# A nanobody against a putative HD-superfamily hydrolase

The target, a putative HD-superfamily hydrolase from Eubacteriales, or possibly one domain of it: MGKYSPEEMKKAFIMILAAVERPGITDLLGWLETTDFYTAPASTKYHGAYKGGLLEHSLNVYERLLKLAAGYDLDSIAIVGLLHDLCKAEFYKESTRNQKDEQGKWQQVPCYTFNDQFPAGHGEKSVMLIMRFIRLTDEEIMAINWHMGGFDIRAHGYGLQEAWGKYPLAVMAHIADLEATWLDETGVKK

The starting nanobody (VHH): QVQLQESGGGLVQPGGSLRLSCAASGFLRLTLWGSWVRQAPGEGREWVSRIKTIDDTTYYADSVKGRFTIARDNVKNTLYLLMDSLKSDDTAVYYCARSYSSSPSIEALDYWGQGTQVTVSS

The predicted pose of the binder on its target:
Amino acid sequence: MGKYSPEEMKKAFIMILAAVERPGITDLLGWLETTDFYTAPASTKYHGAYKGGLLEHSLNVYERLLKLAAGYDLDSIAIVGLLHDLCKAEFYKESTRNQKDEQGKWQQVPCYTFNDQFPAGHGEKSVMLIMRFIRLTDEEIMAINWHMGGFDIRAHGYGLQEAWGKYPLAVMAHIADLEATWLDETGVKK
Amino acid sequence: QVQLQESGGGLVQPGGSLRLSCAASGFLRLTLWGSWVRQAPGEGREWVSRIKTIDDTTYYADSVKGRFTIARDNVKNTLYLLMDSLKSDDTAVYYCARSYSSSPSIEALDYWGQGTQVTVSS
């Protein structure tokens, strides 16, 4: 459970995005209401592996990006920060797994598993979903596409290095994601 | 529940001073504008002062320049209005307000406090 109520988080998210001056932002917000975005987890096991974890993570990344990207267009910061993990909407499902208790007796316990309804990747999937509704600048595209940084399965090609060398917002987005995950959303067990 | 809470109003003589405070809760720390707006009896709302939260740039209505100072405390998520050299025409209910929009207009203010009464009377 995060430190804020789901209602507070959802209201802040909607109010920030609704203030973005891009044609189509209202349609994007309407579409989000039809998905599980506001209730989805951020991961299956680690940070934000709970109801509303994706929403909380998105707000944390936005807050970190505001600080890192001082002087950047505020609409770009909102789009990149709040929407970078849109790929995780309609991506998980609630399930159960069998686990033995301390007495050796089998119990079903809740978990999250994968059920990707649009299996187009991660950062690139987020870009595809957003661009159904609003136009993005090249720098916004690169920031979202490469937000996984060195953890991206595509990172071994030249594309990541080229994007980071050309688009500072892409570097800042990856840093914000790391800071949100490891400095704001503590709960990873070793 | 998101909440803005004003305090510090009261009765003061002309030439006196007051400090208004406005504590904010929750994700209101992410708003881009903090503002003070006042409303005198029988009149419309009048913008008094505003501050950009990203760089602390301040703006004042001509009627209060040199007398009022807006400030904020990021740690406490609190907005202040320091009012000096108060005049009888400063008598009003003072509201703090916050906006997620980059627009500085009164119409773009998303959240409003309940208001605190300031009365300047001899």

The site was largely helical. The binder's CDR1 loop lay against target Tyr4, Met9, Leu59, Tyr62, Glu63 and Leu74. CDR2 also reached target Leu74, while CDR3 covered target Lys11, Ala12, Met15 and Ile16. Numbering is sequential along each chain and follows no antibody scheme.

All structures, and all effects of changes on binding, were computed rather than measured. Each mutant was made from and compared with the reference, meaning the best design so far.

## CDR3 beside target Lys11 and Ala19

Y111R replaced binder Tyr111, which rested against target Lys11. In predicted binding, it was neither a gain nor a loss, and the starting design remained the reference. Arg111 still touched the lysine, and binder Ile54 lost contact with target Leu74. Bringing two positive charges together apparently cost little here.

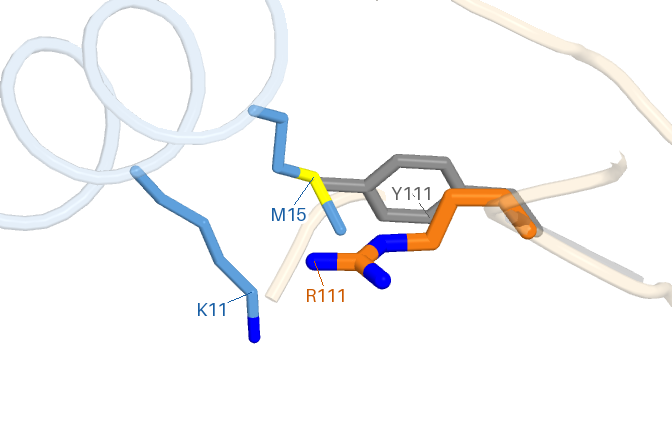
Y111R beside target Lys11 and Met15, with the old side chain gray, the new one orange and target residues blue. Dashes in these pictures mark polar contacts in a single prediction; some don't hold up in repeat predictions, and the text doesn't count them.

Y111W exchanged the same tyrosine on target Lys11 for a larger aromatic. The target was predicted to be held about as tightly, so the reference stood. Trp111 kept the lysine contact, suggesting that various large side chains could serve.

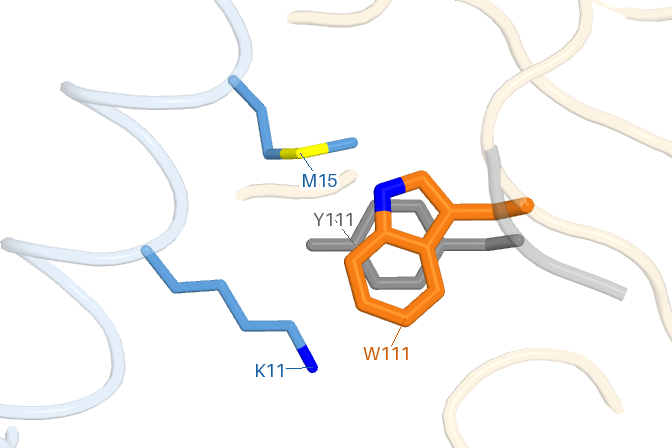
Y111W with target Lys11 and Met15.

S101L enlarged binder Ser101, which only grazed target Ala19. Predicted affinity fell. The mutant could not be placed reliably on the target, leaving no contacts to explain the loss, though leucine may have been too bulky.

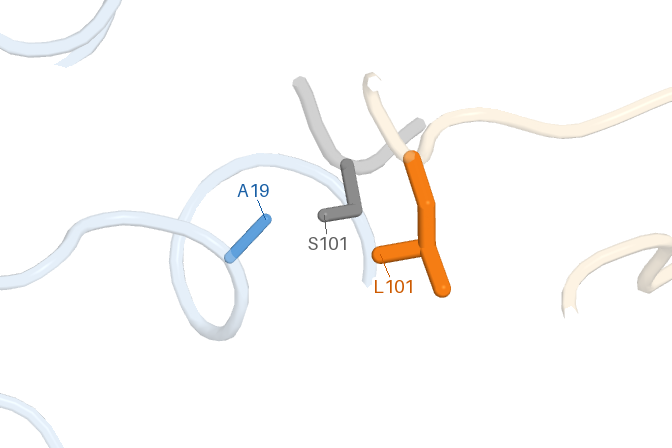
S101L with target Ala19.

## The three loops, from target Leu74 to Glu21

K52R+I54F+S103R altered two loops. Binder Ile54 had touched target Leu74, whereas binder Lys52 and Ser103 had no lasting partners. The mutant showed enhanced predicted binding and became the reference.

Phe54 spanned target Leu66 and Leu74, Arg103 formed a salt bridge with target Glu21, and Arg52 made no stable contact. Binder Leu30, Leu32 and Ser102 also picked up target Leu59, Leu66 and Leu74, respectively. Wider hydrophobic coverage and the new charge pair were both plausible contributors, but their shares could not be separated.

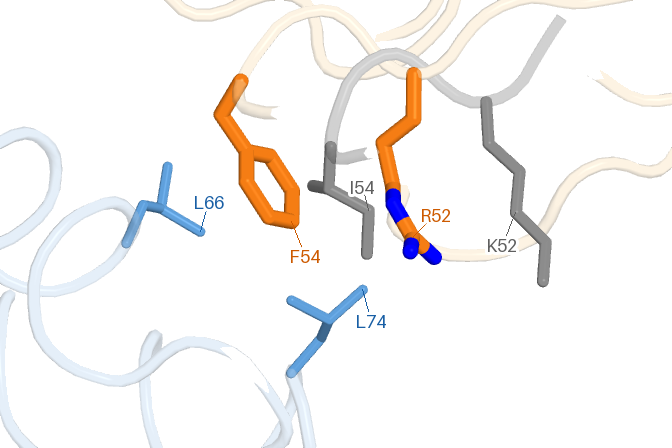
I54F and K52R with target Leu66 and Leu74.

L30F changed a binder leucine lying among target Ile16, Leu59, Tyr62 and Glu63. In modelled binding it was an improvement, and it was carried forward. Phe30 met target Ala12, Leu59 and Glu63, while binder Ser102 gained a hydrogen bond to target Asp75. The ring probably filled the space beside the small alanine better than leucine had.

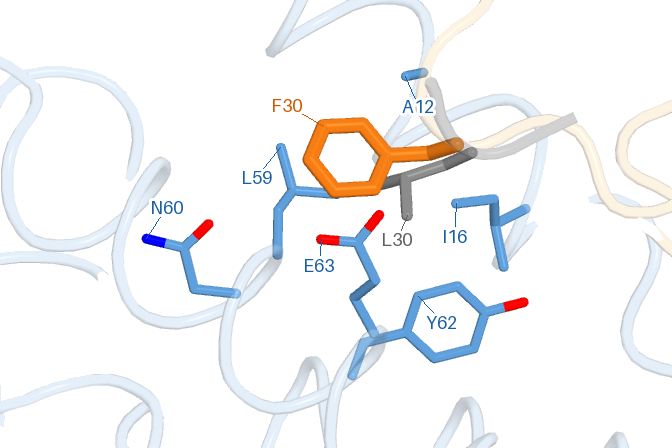
L30F among target Ala12, Ile16, Leu59, Asn60, Tyr62 and Glu63.

W33F+P104S replaced binder Trp33 and Pro104, neither in regular contact with the target. With this pair, the target was expected to be held more tightly, and both changes entered the reference. Phe33 reached target Leu74, binder Arg29 settled against target Tyr4, and Ser104 found no partner. The smaller ring may have fitted better, or removing proline may have relaxed CDR3; neither change was tried alone.

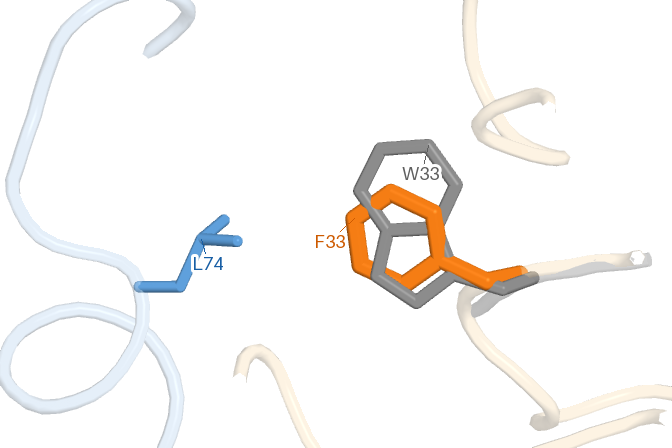
W33F with target Leu74.

F54I+R103S restored two starting residues, removing the binder's ring on target Leu66 and Leu74 and its salt bridge to target Glu21. Predicted affinity fell sharply. Ile54 touched target Leu66 and Lys67 but missed Leu74, and Ser103 held nothing steadily. At least one of the lost interactions therefore seemed important.

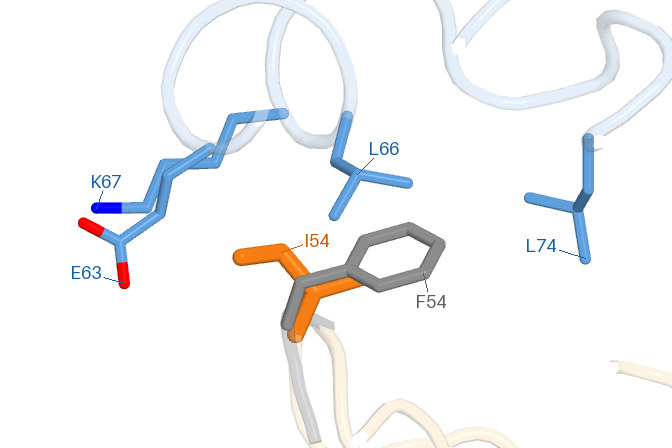
F54I with target Glu63, Leu66, Lys67 and Leu74.

## CDR1 at target Asn60 and Glu63, and the surrounding contacts

R29N+F54I+R103S repeated those reversions and also replaced binder Arg29, which lay on target Tyr4, hydrogen-bonded to target Asn60 and formed a salt bridge with target Glu63. The mutant's computed binding was greatly diminished.

Asn29 merely brushed target Tyr4 and Glu63, Ile54 kept only target Leu66, Ser103 was unengaged, and binder Phe30 lost target Ala12. Short, neutral asparagine cannot form a salt bridge, but its cost was unclear because the reversions had done so poorly without it.

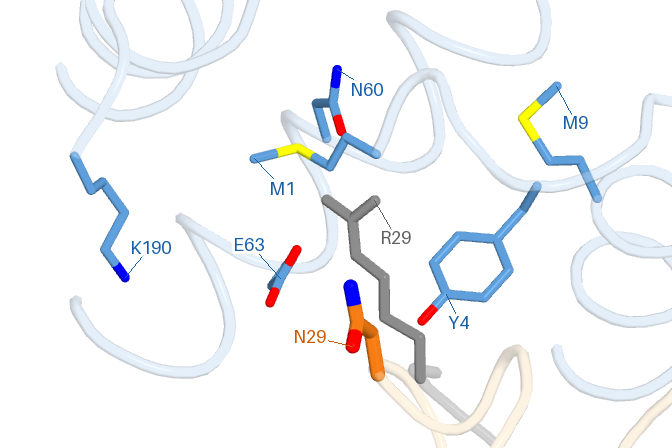
R29N with nearby target residues, including Tyr4, Asn60 and Glu63.

S101I put a branched side chain where binder Ser101 had skimmed target Ala19. For predicted binding, this was a step backward. Ile101 contacted target Ile16 and Ala19, and binder Gln1 gained a backbone hydrogen bond to target Glu8. However, binder Arg29, Leu32 and Phe54 lost their packing against target Tyr4, Leu66 and Leu74, respectively. Extra bulk may have shifted the whole binder, which would also fit the leucine result.

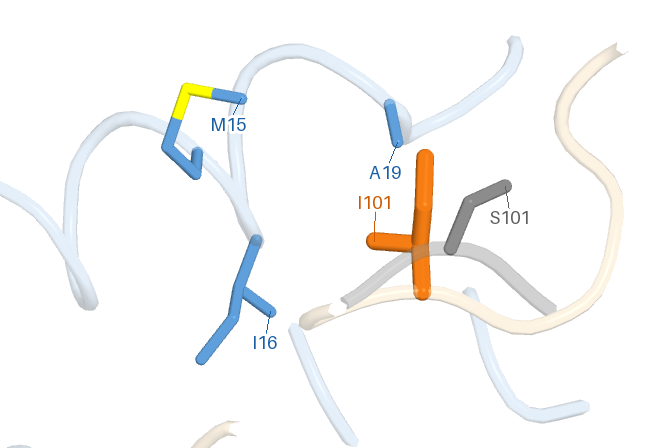
S101I with target Met15, Ile16 and Ala19.

R29K+L32A changed the binder arginine on target Tyr4, Asn60 and Glu63, and the binder leucine on target Leu66. Had it been adopted, the predicted hold on the target would have been far weaker. Lys29 retained the tyrosine contact and salt bridge but lacked the hydrogen bond, while Ala32 scarcely reached target Leu74. Keeping the charge was not enough; arginine's branched hydrogen-bonding head, leucine's hydrophobic bulk, or both probably mattered.

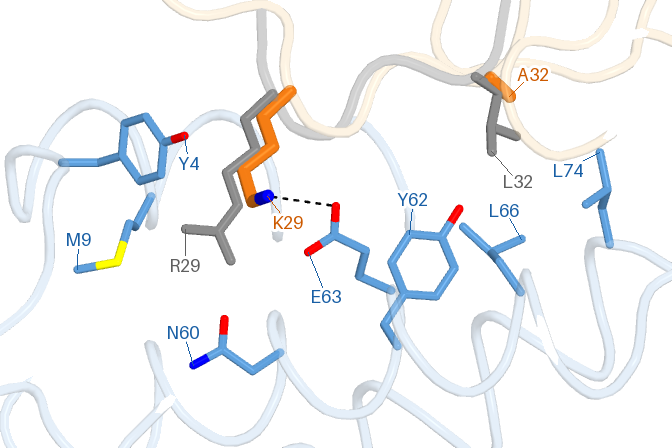
R29K and L32A with target residues including Tyr4, Asn60, Glu63, Leu66 and Leu74.

R29W+F54L replaced that same arginine, with its three partners, and the binder phenylalanine across target Leu66 and Leu74. Modelled affinity dropped steeply. No dependable arrangement of the complex emerged, so contacts offered no explanation. Tryptophan lacks arginine's charge and leucine offers less surface than phenylalanine, and either could have contributed.

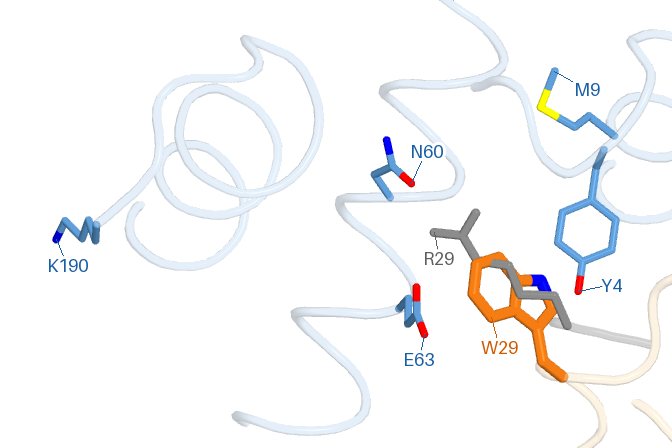
R29W near target Tyr4, Met9, Asn60, Glu63 and Lys190.

## Target Leu66 and the charged partners of CDR3

L32V+Y111P shortened binder Leu32, on target Leu66, and replaced binder Tyr111, by now only lightly touching target Lys11. This mutant had much diminished predicted binding. Val32 still met target Leu66, and Pro111 had no consistent contact. Binder Arg103 even gained target Ala19, and binder Asp110 formed a salt bridge with target Lys11. These contacts did not account for the loss, although proline might have strained the base of CDR3.

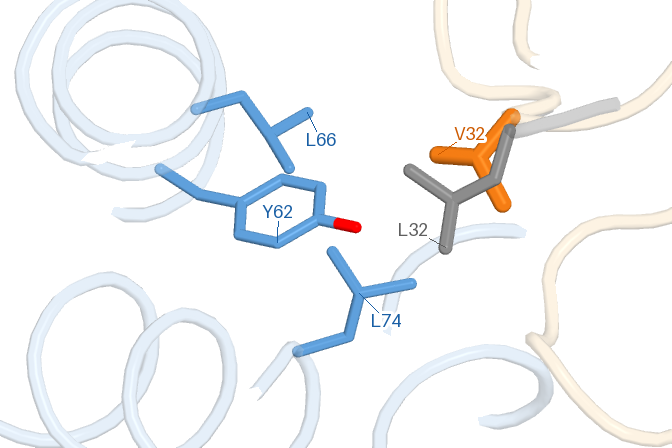
L32V with target Tyr62, Leu66 and Leu74.

R103H+Y111A replaced the binder arginine paired with target Glu21 and the binder tyrosine beside target Lys11. In computed binding, it was a step back from the reference. His103 touched target Glu21 and hydrogen-bonded to the backbone of target Ala19, but formed no salt bridge. Ala111 had no partner, binder Phe30 lost target Ala12, and binder Gln1 gained a backbone hydrogen bond to target Glu8. Histidine is mostly neutral, so the missing charge was a likely cause, though not an isolated one.

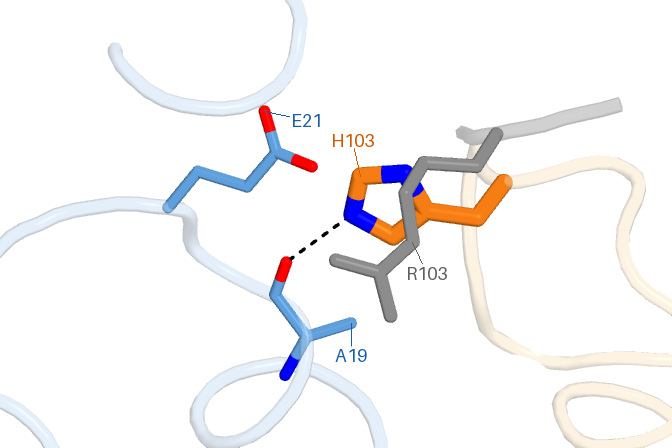
R103H with target Ala19 and Glu21.

F54N put a small polar residue in place of the binder's ring on target Leu66 and Leu74. The target was predicted to be held more weakly. Asn54 hydrogen-bonded to the backbone of target Leu66, binder Leu32 gained target Leu74, and binder Asp110 lost target Met15. A hydrogen bond apparently could not compensate for the ring's packing on two leucines.

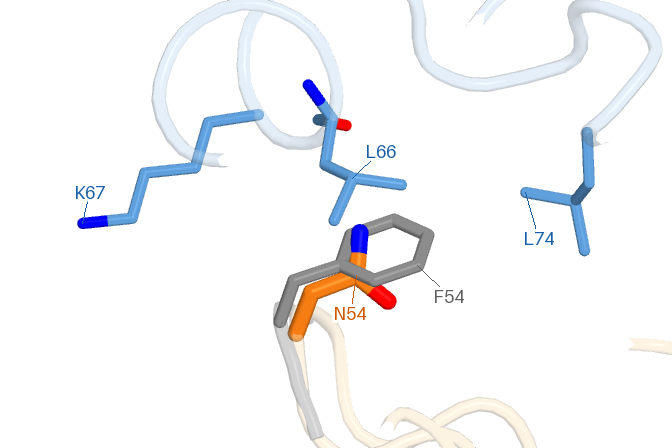
F54N with target Leu66, Lys67 and Leu74.

## The surface around target Ala12 and Leu59

F30A removed the binder's ring from target Ala12, Leu59 and Glu63. Predicted affinity fell a long way. Ala30 made only glancing contact with target Ile16 and Tyr62, while binder Phe27 picked up target Ala12. A methyl group probably left too much of this space empty.

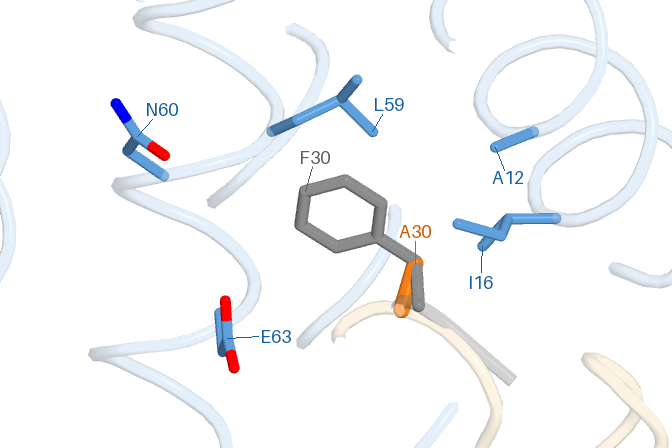
F30A among target Ala12, Ile16, Leu59, Asn60 and Glu63.

F27Y+R29N+Y100V altered three binder contacts. Phe27 had rested on target Tyr4, Glu8 and Met9; Arg29 had engaged target Tyr4, Asn60 and Glu63; and Tyr100 had covered target Ala12, Met15 and Ile16. The mutant's predicted binding was severely diminished. Its position on the target was too uncertain for contacts to be read, and no single change could be blamed.

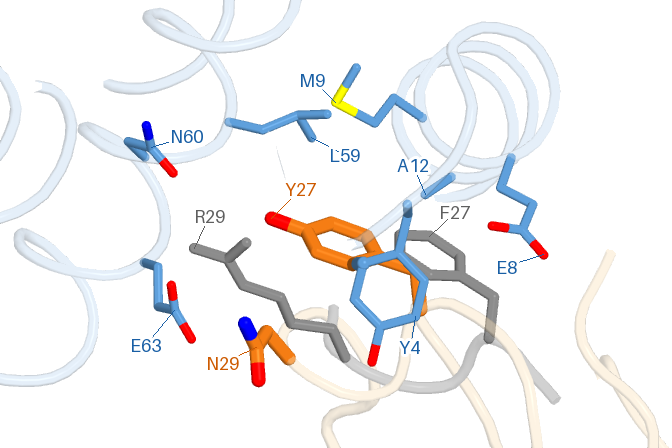
F27Y and R29N with target residues including Tyr4, Glu8, Met9, Asn60 and Glu63.

F30L returned binder Phe30, on target Ala12, Leu59 and Glu63, to its starting identity. In modelled binding, this was a step backward. Leu30 again met target Ile16, Leu59, Tyr62 and Glu63, but not Ala12. The order of phenylalanine, then leucine, then alanine suggested that filling this space mattered more than touching many residues.

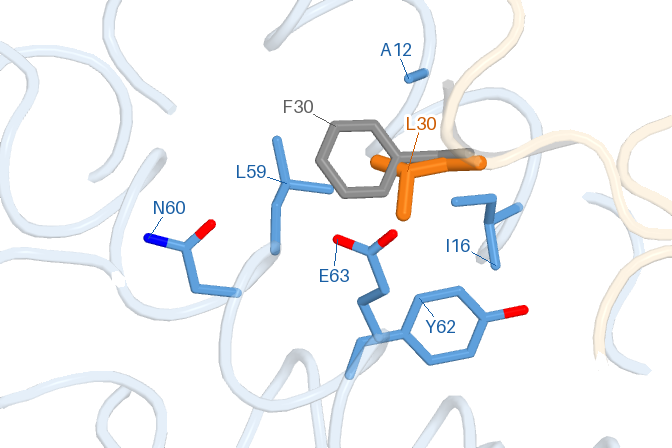
F30L among target Ala12, Ile16, Leu59, Asn60, Tyr62 and Glu63.

## The whole interface

The best design carried L30F+W33F+K52R+I54F+S103R+P104S. It was predicted to bind far better than the starting nanobody, with a confidently modelled interface.

Its sequence: QVQLQESGGGLVQPGGSLRLSCAASGFLRFTLFGSWVRQAPGEGREWVSRIRTFDDTTYYADSVKGRFTIARDNVKNTLYLLMDSLKSDDTAVYYCARSYSSRSSIEALDYWGQGTQVTVSS

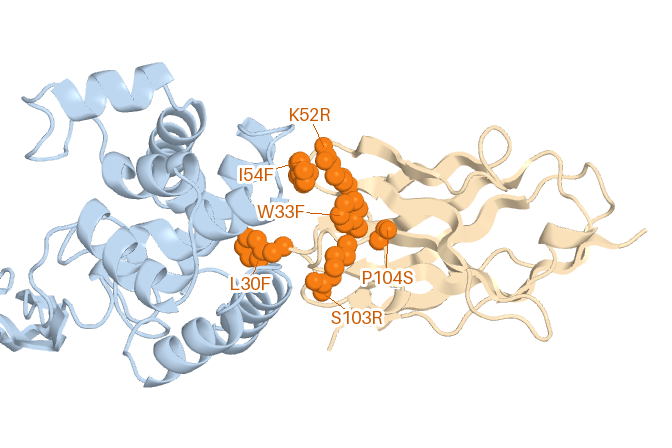
The final complex, with the target pale blue, the binder pale orange and side chains that differ from the start as orange spheres.

The predictions favored phenylalanine at binder position 30, against target Ala12 and Leu59, and at position 54, across target Leu66 and Leu74. Single changes supported both choices. Binder Leu32 and Phe33 helped cover that pair of leucines, while binder Phe27 and Tyr100 covered the surface from target Tyr4 to Ile16, although none of these was varied alone.

They also favored designs with binder Arg29 facing target Asn60 and Glu63, and binder Arg103 facing target Glu21, on evidence from combined changes. Binder position 101 did best as a small serine, whereas position 111 accepted tyrosine, arginine or tryptophan in the starting design.

In the binder, the predictions argued against bulky aliphatic residues at 101, smaller side chains at 30 and asparagine at 54. Less certainly, they disfavored giving up either interface arginine, shortening Leu32 or placing proline at 111.